# Changing a nanobody against peptide deformylase

The nanobody covers a patch of bacterial peptide deformylase made of surface loops, short stretches of helix and the C-terminal tail.

Target sequence: MAILAISKLGNPILRQKAVPLTPAEIKKASFQQLIDDMFETMYDEPGIGLAAPQVGRSQQLVVMDCPGEGGFPKTVLINPTIQFYGPEQVEGWEGCLSVDGLRGKVTRPSTVRVTGLDRNAKPFDFEASGLYAVCIQHELDHLIGKLFIDRMTDFSTLTQMDEFQKYWQKEPASVI

Starting nanobody sequence: EVQLVESGGGLVQAGGSLRLSCVASGIIVSEYLMAWYRQPPGNERDWVATIYGDGTRYADSVKGRFTVSRDNAKNTLYLQMNSLEPEDTATYYCWDKLFRIWGQGTLVTVSS

Every structure and outcome here is computed rather than measured, so each verdict on binding is a prediction. Numbering runs sequentially along each chain and follows no antibody scheme. Each variant is built on and compared with the running best, initially the starting nanobody.

## R100E

The binder's Arg100, in CDR3, forms a salt bridge with target Glu45 and rests against target Met161. Would R100E help or hurt the interaction?

It is predicted to help, and the change is kept. Glu100 holds on to Met161 and now pairs with target Arg103. Both charges find a partner, but the acid probably suits a site so close to that arginine better.

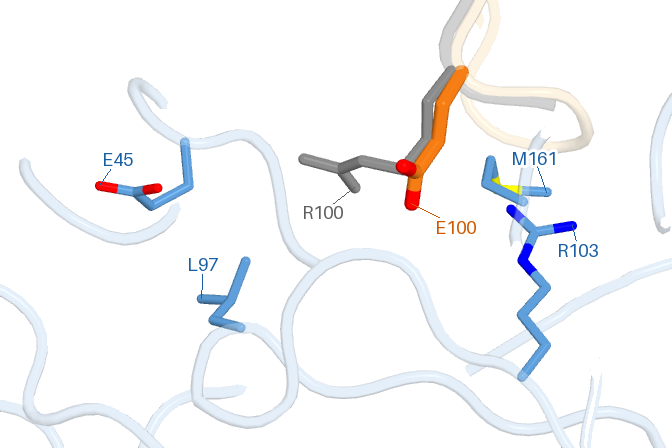
R100E with target Glu45, Leu97, Arg103 and Met161; in close-ups the old side chain is gray, the new one orange and target residues blue. The close-ups each come from a single predicted structure, whose polar contacts are dashed; the description keeps to bonds found in a majority of the models.

## G26H and K97L

Binder Gly26 grazes target Gln169. Binder Lys97 hydrogen-bonds to the backbone of target Ile176 and, through its own backbone, to target Arg103. Should G26H and K97L go into affinity maturation?

No; they badly undermine predicted binding and are dropped. His26 stays peripheral, while Leu97 keeps only the Arg103 bond. Losing lysine's amino group may be the cost, though neither change is tested alone.

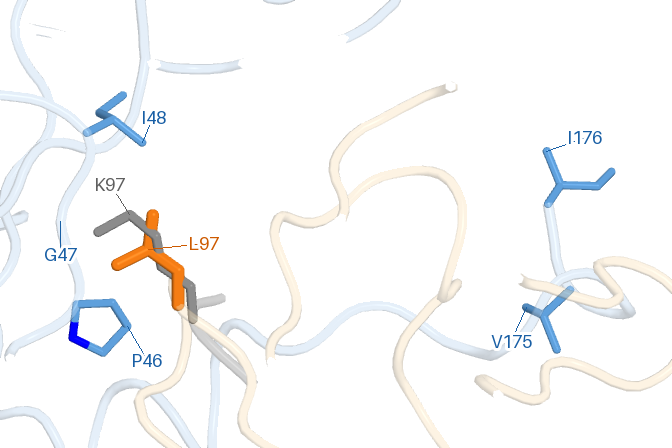
K97L with target Pro46, Gly47, Ile48, Val175 and Ile176.

## D54G and L98M

Binder Asp54 hydrogen-bonds to the backbone of target Glu69, close to that residue's like charge. Binder Leu98 touches target Val175, and its backbone bonds to target Arg103. Is a colleague right to expect poorer binding from D54G with L98M?

No, predicted binding is comparable, and the running best stands. Gly54 has no lasting contact, but binder Gly53 gains a backbone bond to Glu69, and Met98 adds target Phe164. Gains and losses may cancel.

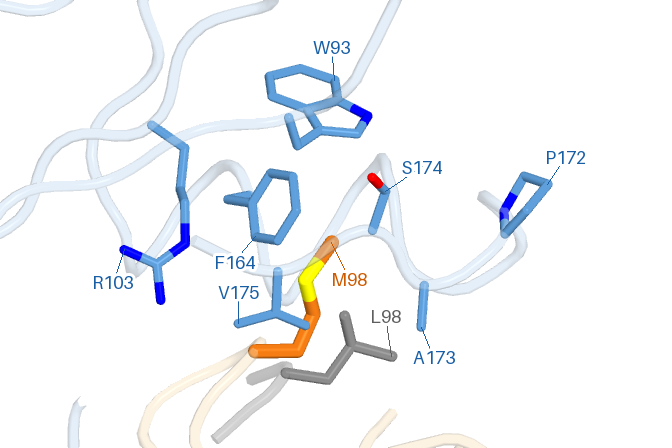
L98M with target Trp93, Arg103, Phe164 and Pro172 through Val175.

## G53P

Binder Gly53, in CDR2, has no persistent contact with the target. True or false: G53P changes predicted binding very little?

False; modeled binding deteriorates sharply, so glycine stays. Pro53 finds no partner either, and neighboring residues even gain contacts, so contacts do not explain the loss. The loop may need a backbone shape that proline's ring forbids.

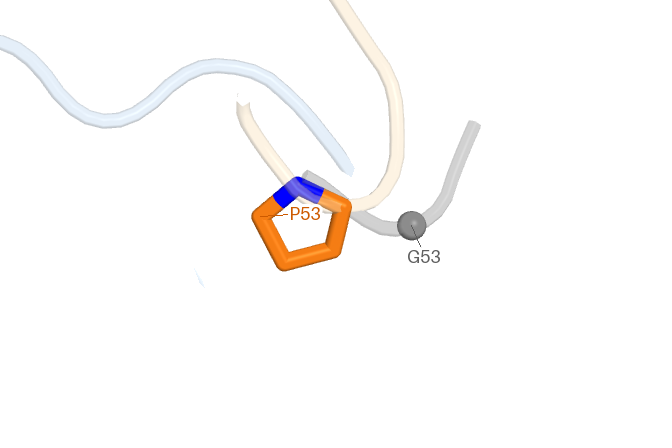
G53P, with no target residue near enough to be drawn.

## T56Y

Binder Thr56 only brushes target Pro67. Is there reason to worry that T56Y might harm binding?

Yes, binding is predicted to worsen, and the change is discarded. Tyr56 still only skims Pro67, while binder Tyr52 and Lys97 gain contacts. The larger ring adds little, and the contacts offer no clear cause for the decline.

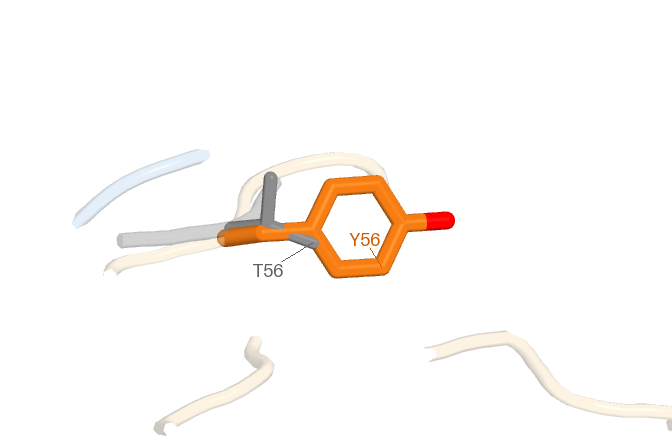
T56Y, with no target residue close enough to appear.

## I101L

Binder Ile101, in CDR3, lies against target Gln165. Would I101L help or hurt?

Neither, really, by the prediction, and isoleucine stays. Leu101 touches the same glutamine, suggesting that these equally sized hydrophobic side chains serve about equally well.

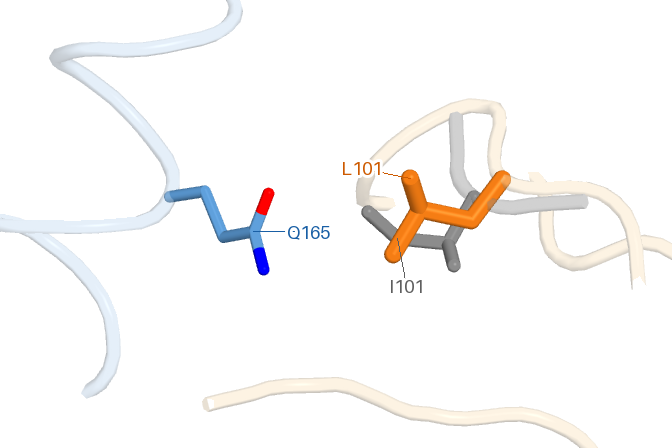
I101L with target Gln165.

## Y32H and L98M

Binder Tyr32, in CDR1, scarcely reaches target Ala173, while binder Leu98 meets target Val175 and Arg103. Should Y32H and L98M go into affinity maturation?

Yes; they boost predicted binding, and both are carried forward. His32 settles against Ala173. Met98 keeps leucine's contacts and adds target Phe164, Glu171, Pro172 and Ala173, while binder Phe99 gains target Trp168. A closer fit around the target's tail is the likely reason, but the credit belongs to the pair, since L98M brings no clear gain alongside D54G.

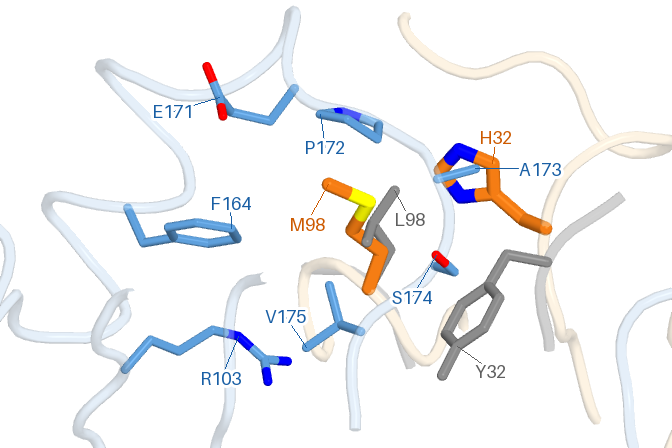
L98M and Y32H with target Arg103, Phe164 and Glu171 through Val175.

## R57Y and M98L

Binder Arg57 forms a salt bridge with target Asp65 and leans on target Pro67; binder Met98 nestles against the tail. Is a colleague right to expect poorer binding from R57Y with M98L?

Yes, predicted binding is far poorer, and neither change is kept. The variant cannot be placed reliably on the target, so its contacts are unknown. Tyrosine lacks the charge for the salt bridge, and leucine may give up tail contacts; either could matter.

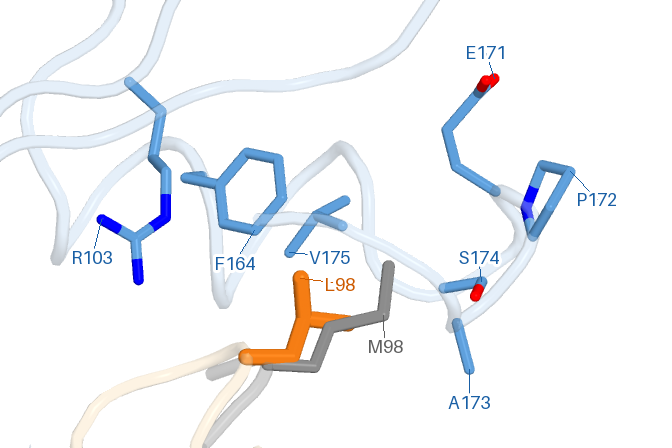
M98L with target Arg103, Phe164 and Glu171 through Val175.

## Y52R and G55P

Binder Tyr52 lies along target Cys66, Pro67, Gly70 and Gly71, and binder Gly55 grazes target Pro67 and Gly68. True or false: Y52R with G55P changes predicted binding very little?

False; modeled binding falls steeply, and the variant is set aside. No trustworthy arrangement of the complex emerges. Replacing an aromatic ring with a charge, stiffening CDR2, or both may spoil the fit against this target loop.

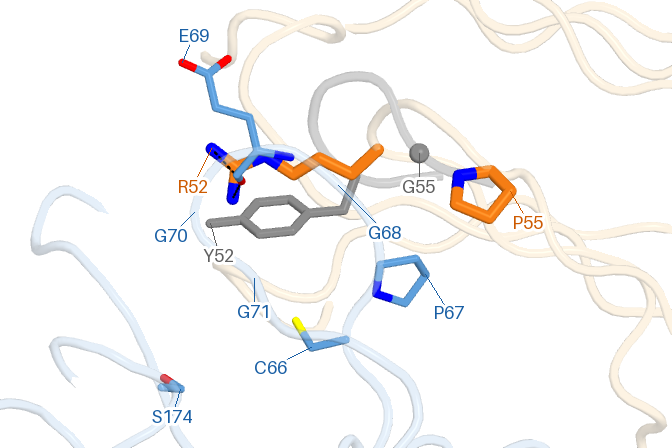
Y52R and G55P with target Cys66 through Gly71 and Ser174.

## R57W and I101N

Binder Arg57 pairs with target Asp65, and binder Ile101 touches target Gln165. Should one worry that R57W with I101N might wreck binding?

Yes, binding is predicted to worsen greatly, so both are rejected. The binder's placement is too uncertain to read contacts from. Both variants that remove Arg57 fare badly, which hints that its salt bridge matters, although each carries a second change.

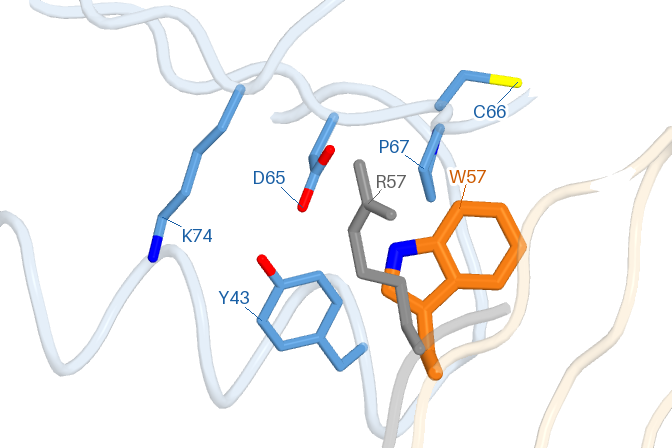
R57W with target Tyr43, Asp65, Cys66, Pro67 and Lys74.

## D54G and T56V

Binder Asp54 still bonds to the backbone of target Glu69, near its negative side chain, and binder Thr56 brushes target Pro67. Would D54G with T56V help or hurt?

They are predicted to help, and this variant becomes the running best. Neither new residue makes a firm contact. Elsewhere, binder Leu33 gains target Val175, binder Tyr37 shifts its hydrogen bonding from the backbone of target Tyr43 to that of Asp44 and Glu45, and binder Asp46 no longer crowds target Asp44. Less repulsion between acids may contribute, but D54G with L98M is neutral, so D54G alone cannot take the credit.

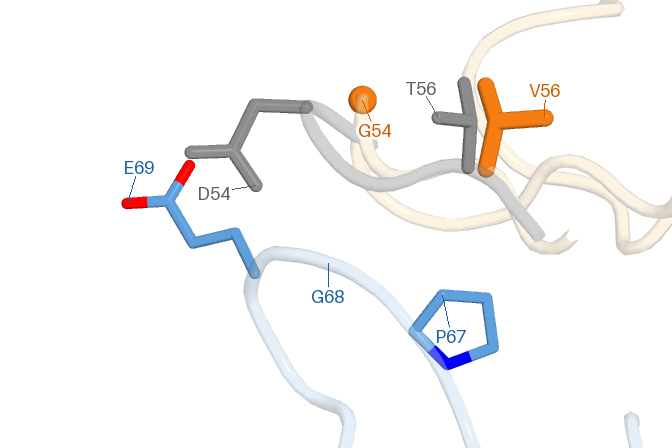
D54G and T56V with target Pro67, Gly68 and Glu69.

## E100G

Binder Glu100 pairs with target Arg103 and touches target Met161. Should E100G go into affinity maturation?

No; it undermines predicted binding, and glutamate stays. Gly100 loses both contacts and merely skims target Gln165. Together with R100E, this suggests that glutamate contributes something of its own beyond removing arginine.

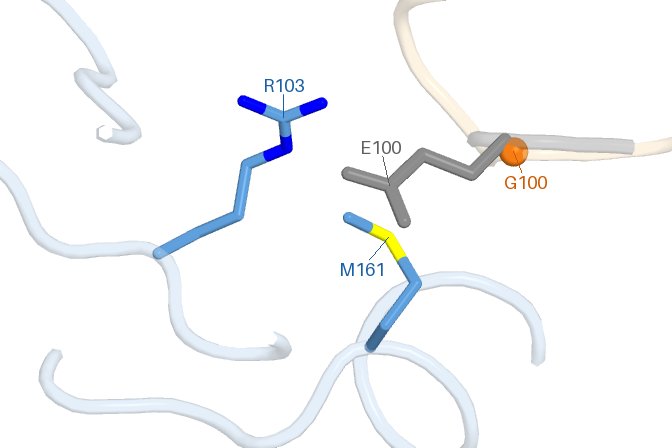
E100G with target Arg103 and Met161.

## L33D and I101P

Binder Leu33 sits against target Val175, and binder Ile101 against target Gln165. Is a colleague right to expect poorer binding from L33D with I101P?

Yes, predicted binding is much weaker, and the pair is dropped. Asp33 only grazes target Ser174, Pro101 hardly reaches Gln165, and binder Tyr52 and Lys97 also lose Val175. A charge probably disrupts this hydrophobic cluster, and proline may also distort CDR3.

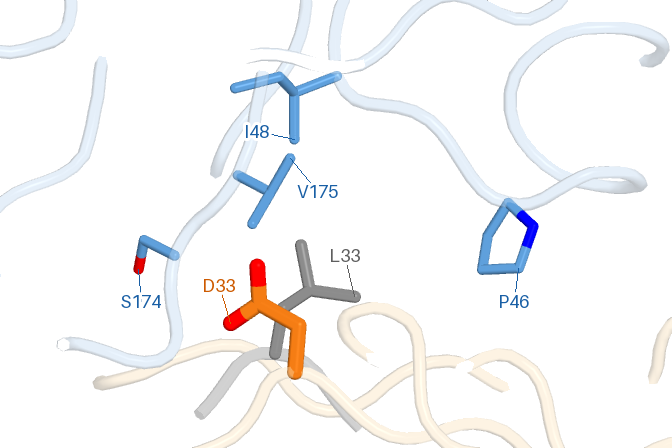
L33D with target Pro46, Ile48, Ser174 and Val175.

## G55E and K97Q

Binder Gly55 lightly touches target Pro67 and Gly68. Binder Lys97 now bonds to the backbone of target Pro46 and contacts target Val175 and Arg103. True or false: G55E with K97Q changes predicted binding very little?

False; modeled binding deteriorates severely, and the running best stands. Glu55 presses closer to Pro67 and Gly68, but Gln97 retains only its backbone bond to Arg103. As with K97L, lysine's lost contacts may be responsible, though an added acid near target Glu69 could also hurt.

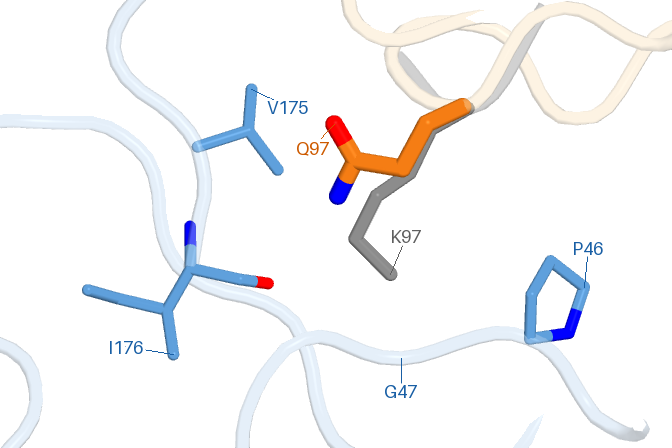
K97Q with target Pro46, Gly47, Val175 and Ile176.

## L33Q

Binder Leu33, in CDR1, makes a hydrophobic contact with target Val175. Is there cause to fear that L33Q might wreck binding?

Yes, binding is predicted to worsen greatly, so leucine stays. Gln33 only brushes target Gly47 and Ile48, and binder Tyr52 again loses Val175. This single change suggests that even an uncharged polar side chain suits the site poorly.

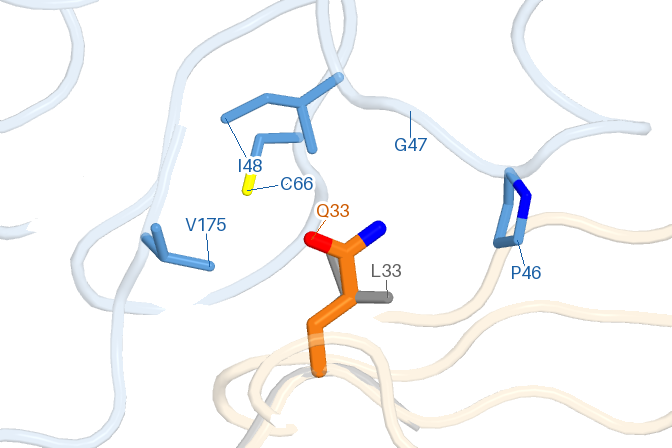
L33Q with target Pro46, Gly47, Ile48, Cys66 and Val175.

## I101L on the current running best

Binder Ile101 still rests on target Gln165. Would I101L help or hurt in this background?

Neither; predicted binding is about the same, and the change is not adopted. Leu101 has no lasting contact this time, binder Phe99 loses target Trp168, and binder Lys97 gains target Ile176. The contact between position 101 and Gln165 therefore seems to matter little.

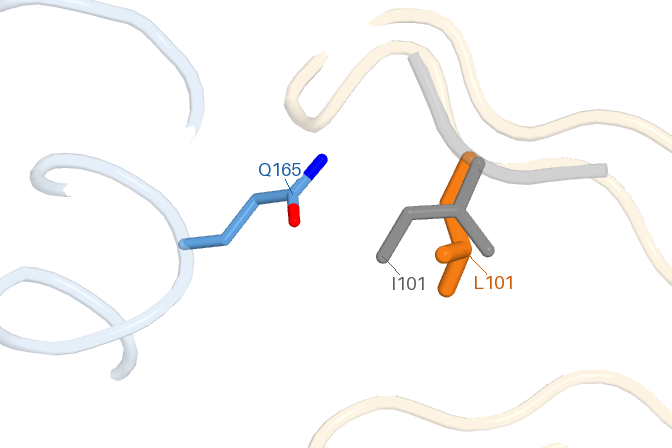
I101L beside target Gln165.

## T50I and G55E

Binder Thr50 skims target Pro46 and Pro67, and binder Gly55 skims target Pro67 and Gly68. Should T50I and G55E go into affinity maturation?

No; they sharply undermine predicted binding and are discarded. Ile50 meets target Tyr43 and Glu55 lies against Pro67 and Gly68, but binder Leu33 and Tyr52 lose target Val175, and binder Tyr37 loses its bond to target Glu45. Added bulk or charge may shift the binder off better contacts. Both variants with G55E fare badly, though neither isolates it.

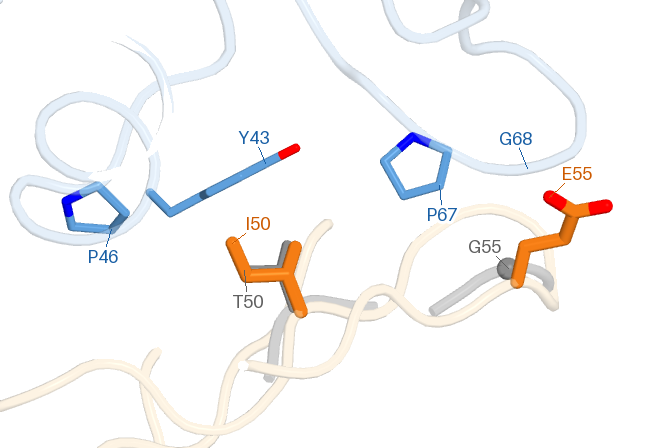
G55E and T50I with target Tyr43, Pro46, Pro67 and Gly68.

## The resulting design and what the target wants

The overall best carries Y32H, D54G, T56V, L98M and R100E. It is predicted to bind far better than the starting nanobody, and its interface is modeled with confidence.

Final sequence: EVQLVESGGGLVQAGGSLRLSCVASGIIVSEHLMAWYRQPPGNERDWVATIYGGGVRYADSVKGRFTVSRDNAKNTLYLQMNSLEPEDTATYYCWDKMFEIWGQGTLVTVSS

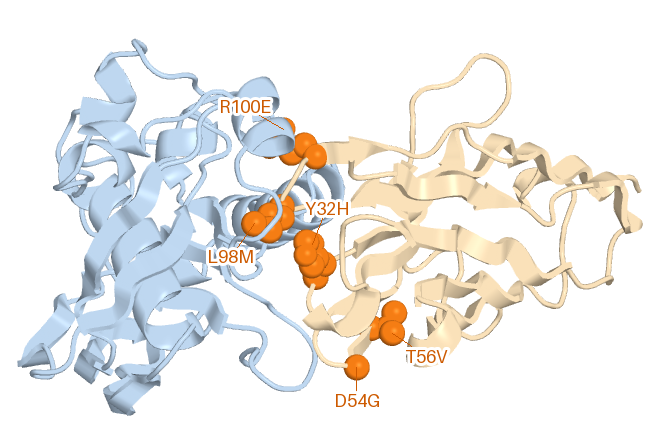
The whole final complex, with the target pale blue, the binder pale orange and the side chains that differ from the start as orange spheres.

The predictions most clearly favor an acid at binder position 100 to meet target Arg103, a hydrophobic leucine at 33 against target Val175, and glycine over proline at 53. Paired changes support binder His32 and Met98 along the target's tail, and Gly54 with Val56 in CDR2. Less directly, they favor keeping the binder's aromatic Tyr52 beside target Cys66, its positive Arg57 opposite target Asp65, and its long Lys97 reaching the target's backbone. Binder position 101 accepts isoleucine or leucine.

The binder's aromatic Tyr37, Trp47 and Trp95 cover target Tyr43 through Pro46, and its Phe99 lies against target Phe164 and Trp168, although no variant tests these positions.

The predictions argue against polar side chains at binder position 33, tyrosine at 56 and glycine at 100, and more tentatively against an acid at 55 or new prolines elsewhere in the binding loops. They favor designs that preserve the hydrophobic cluster around target Val175 and face the target's charges with opposite ones.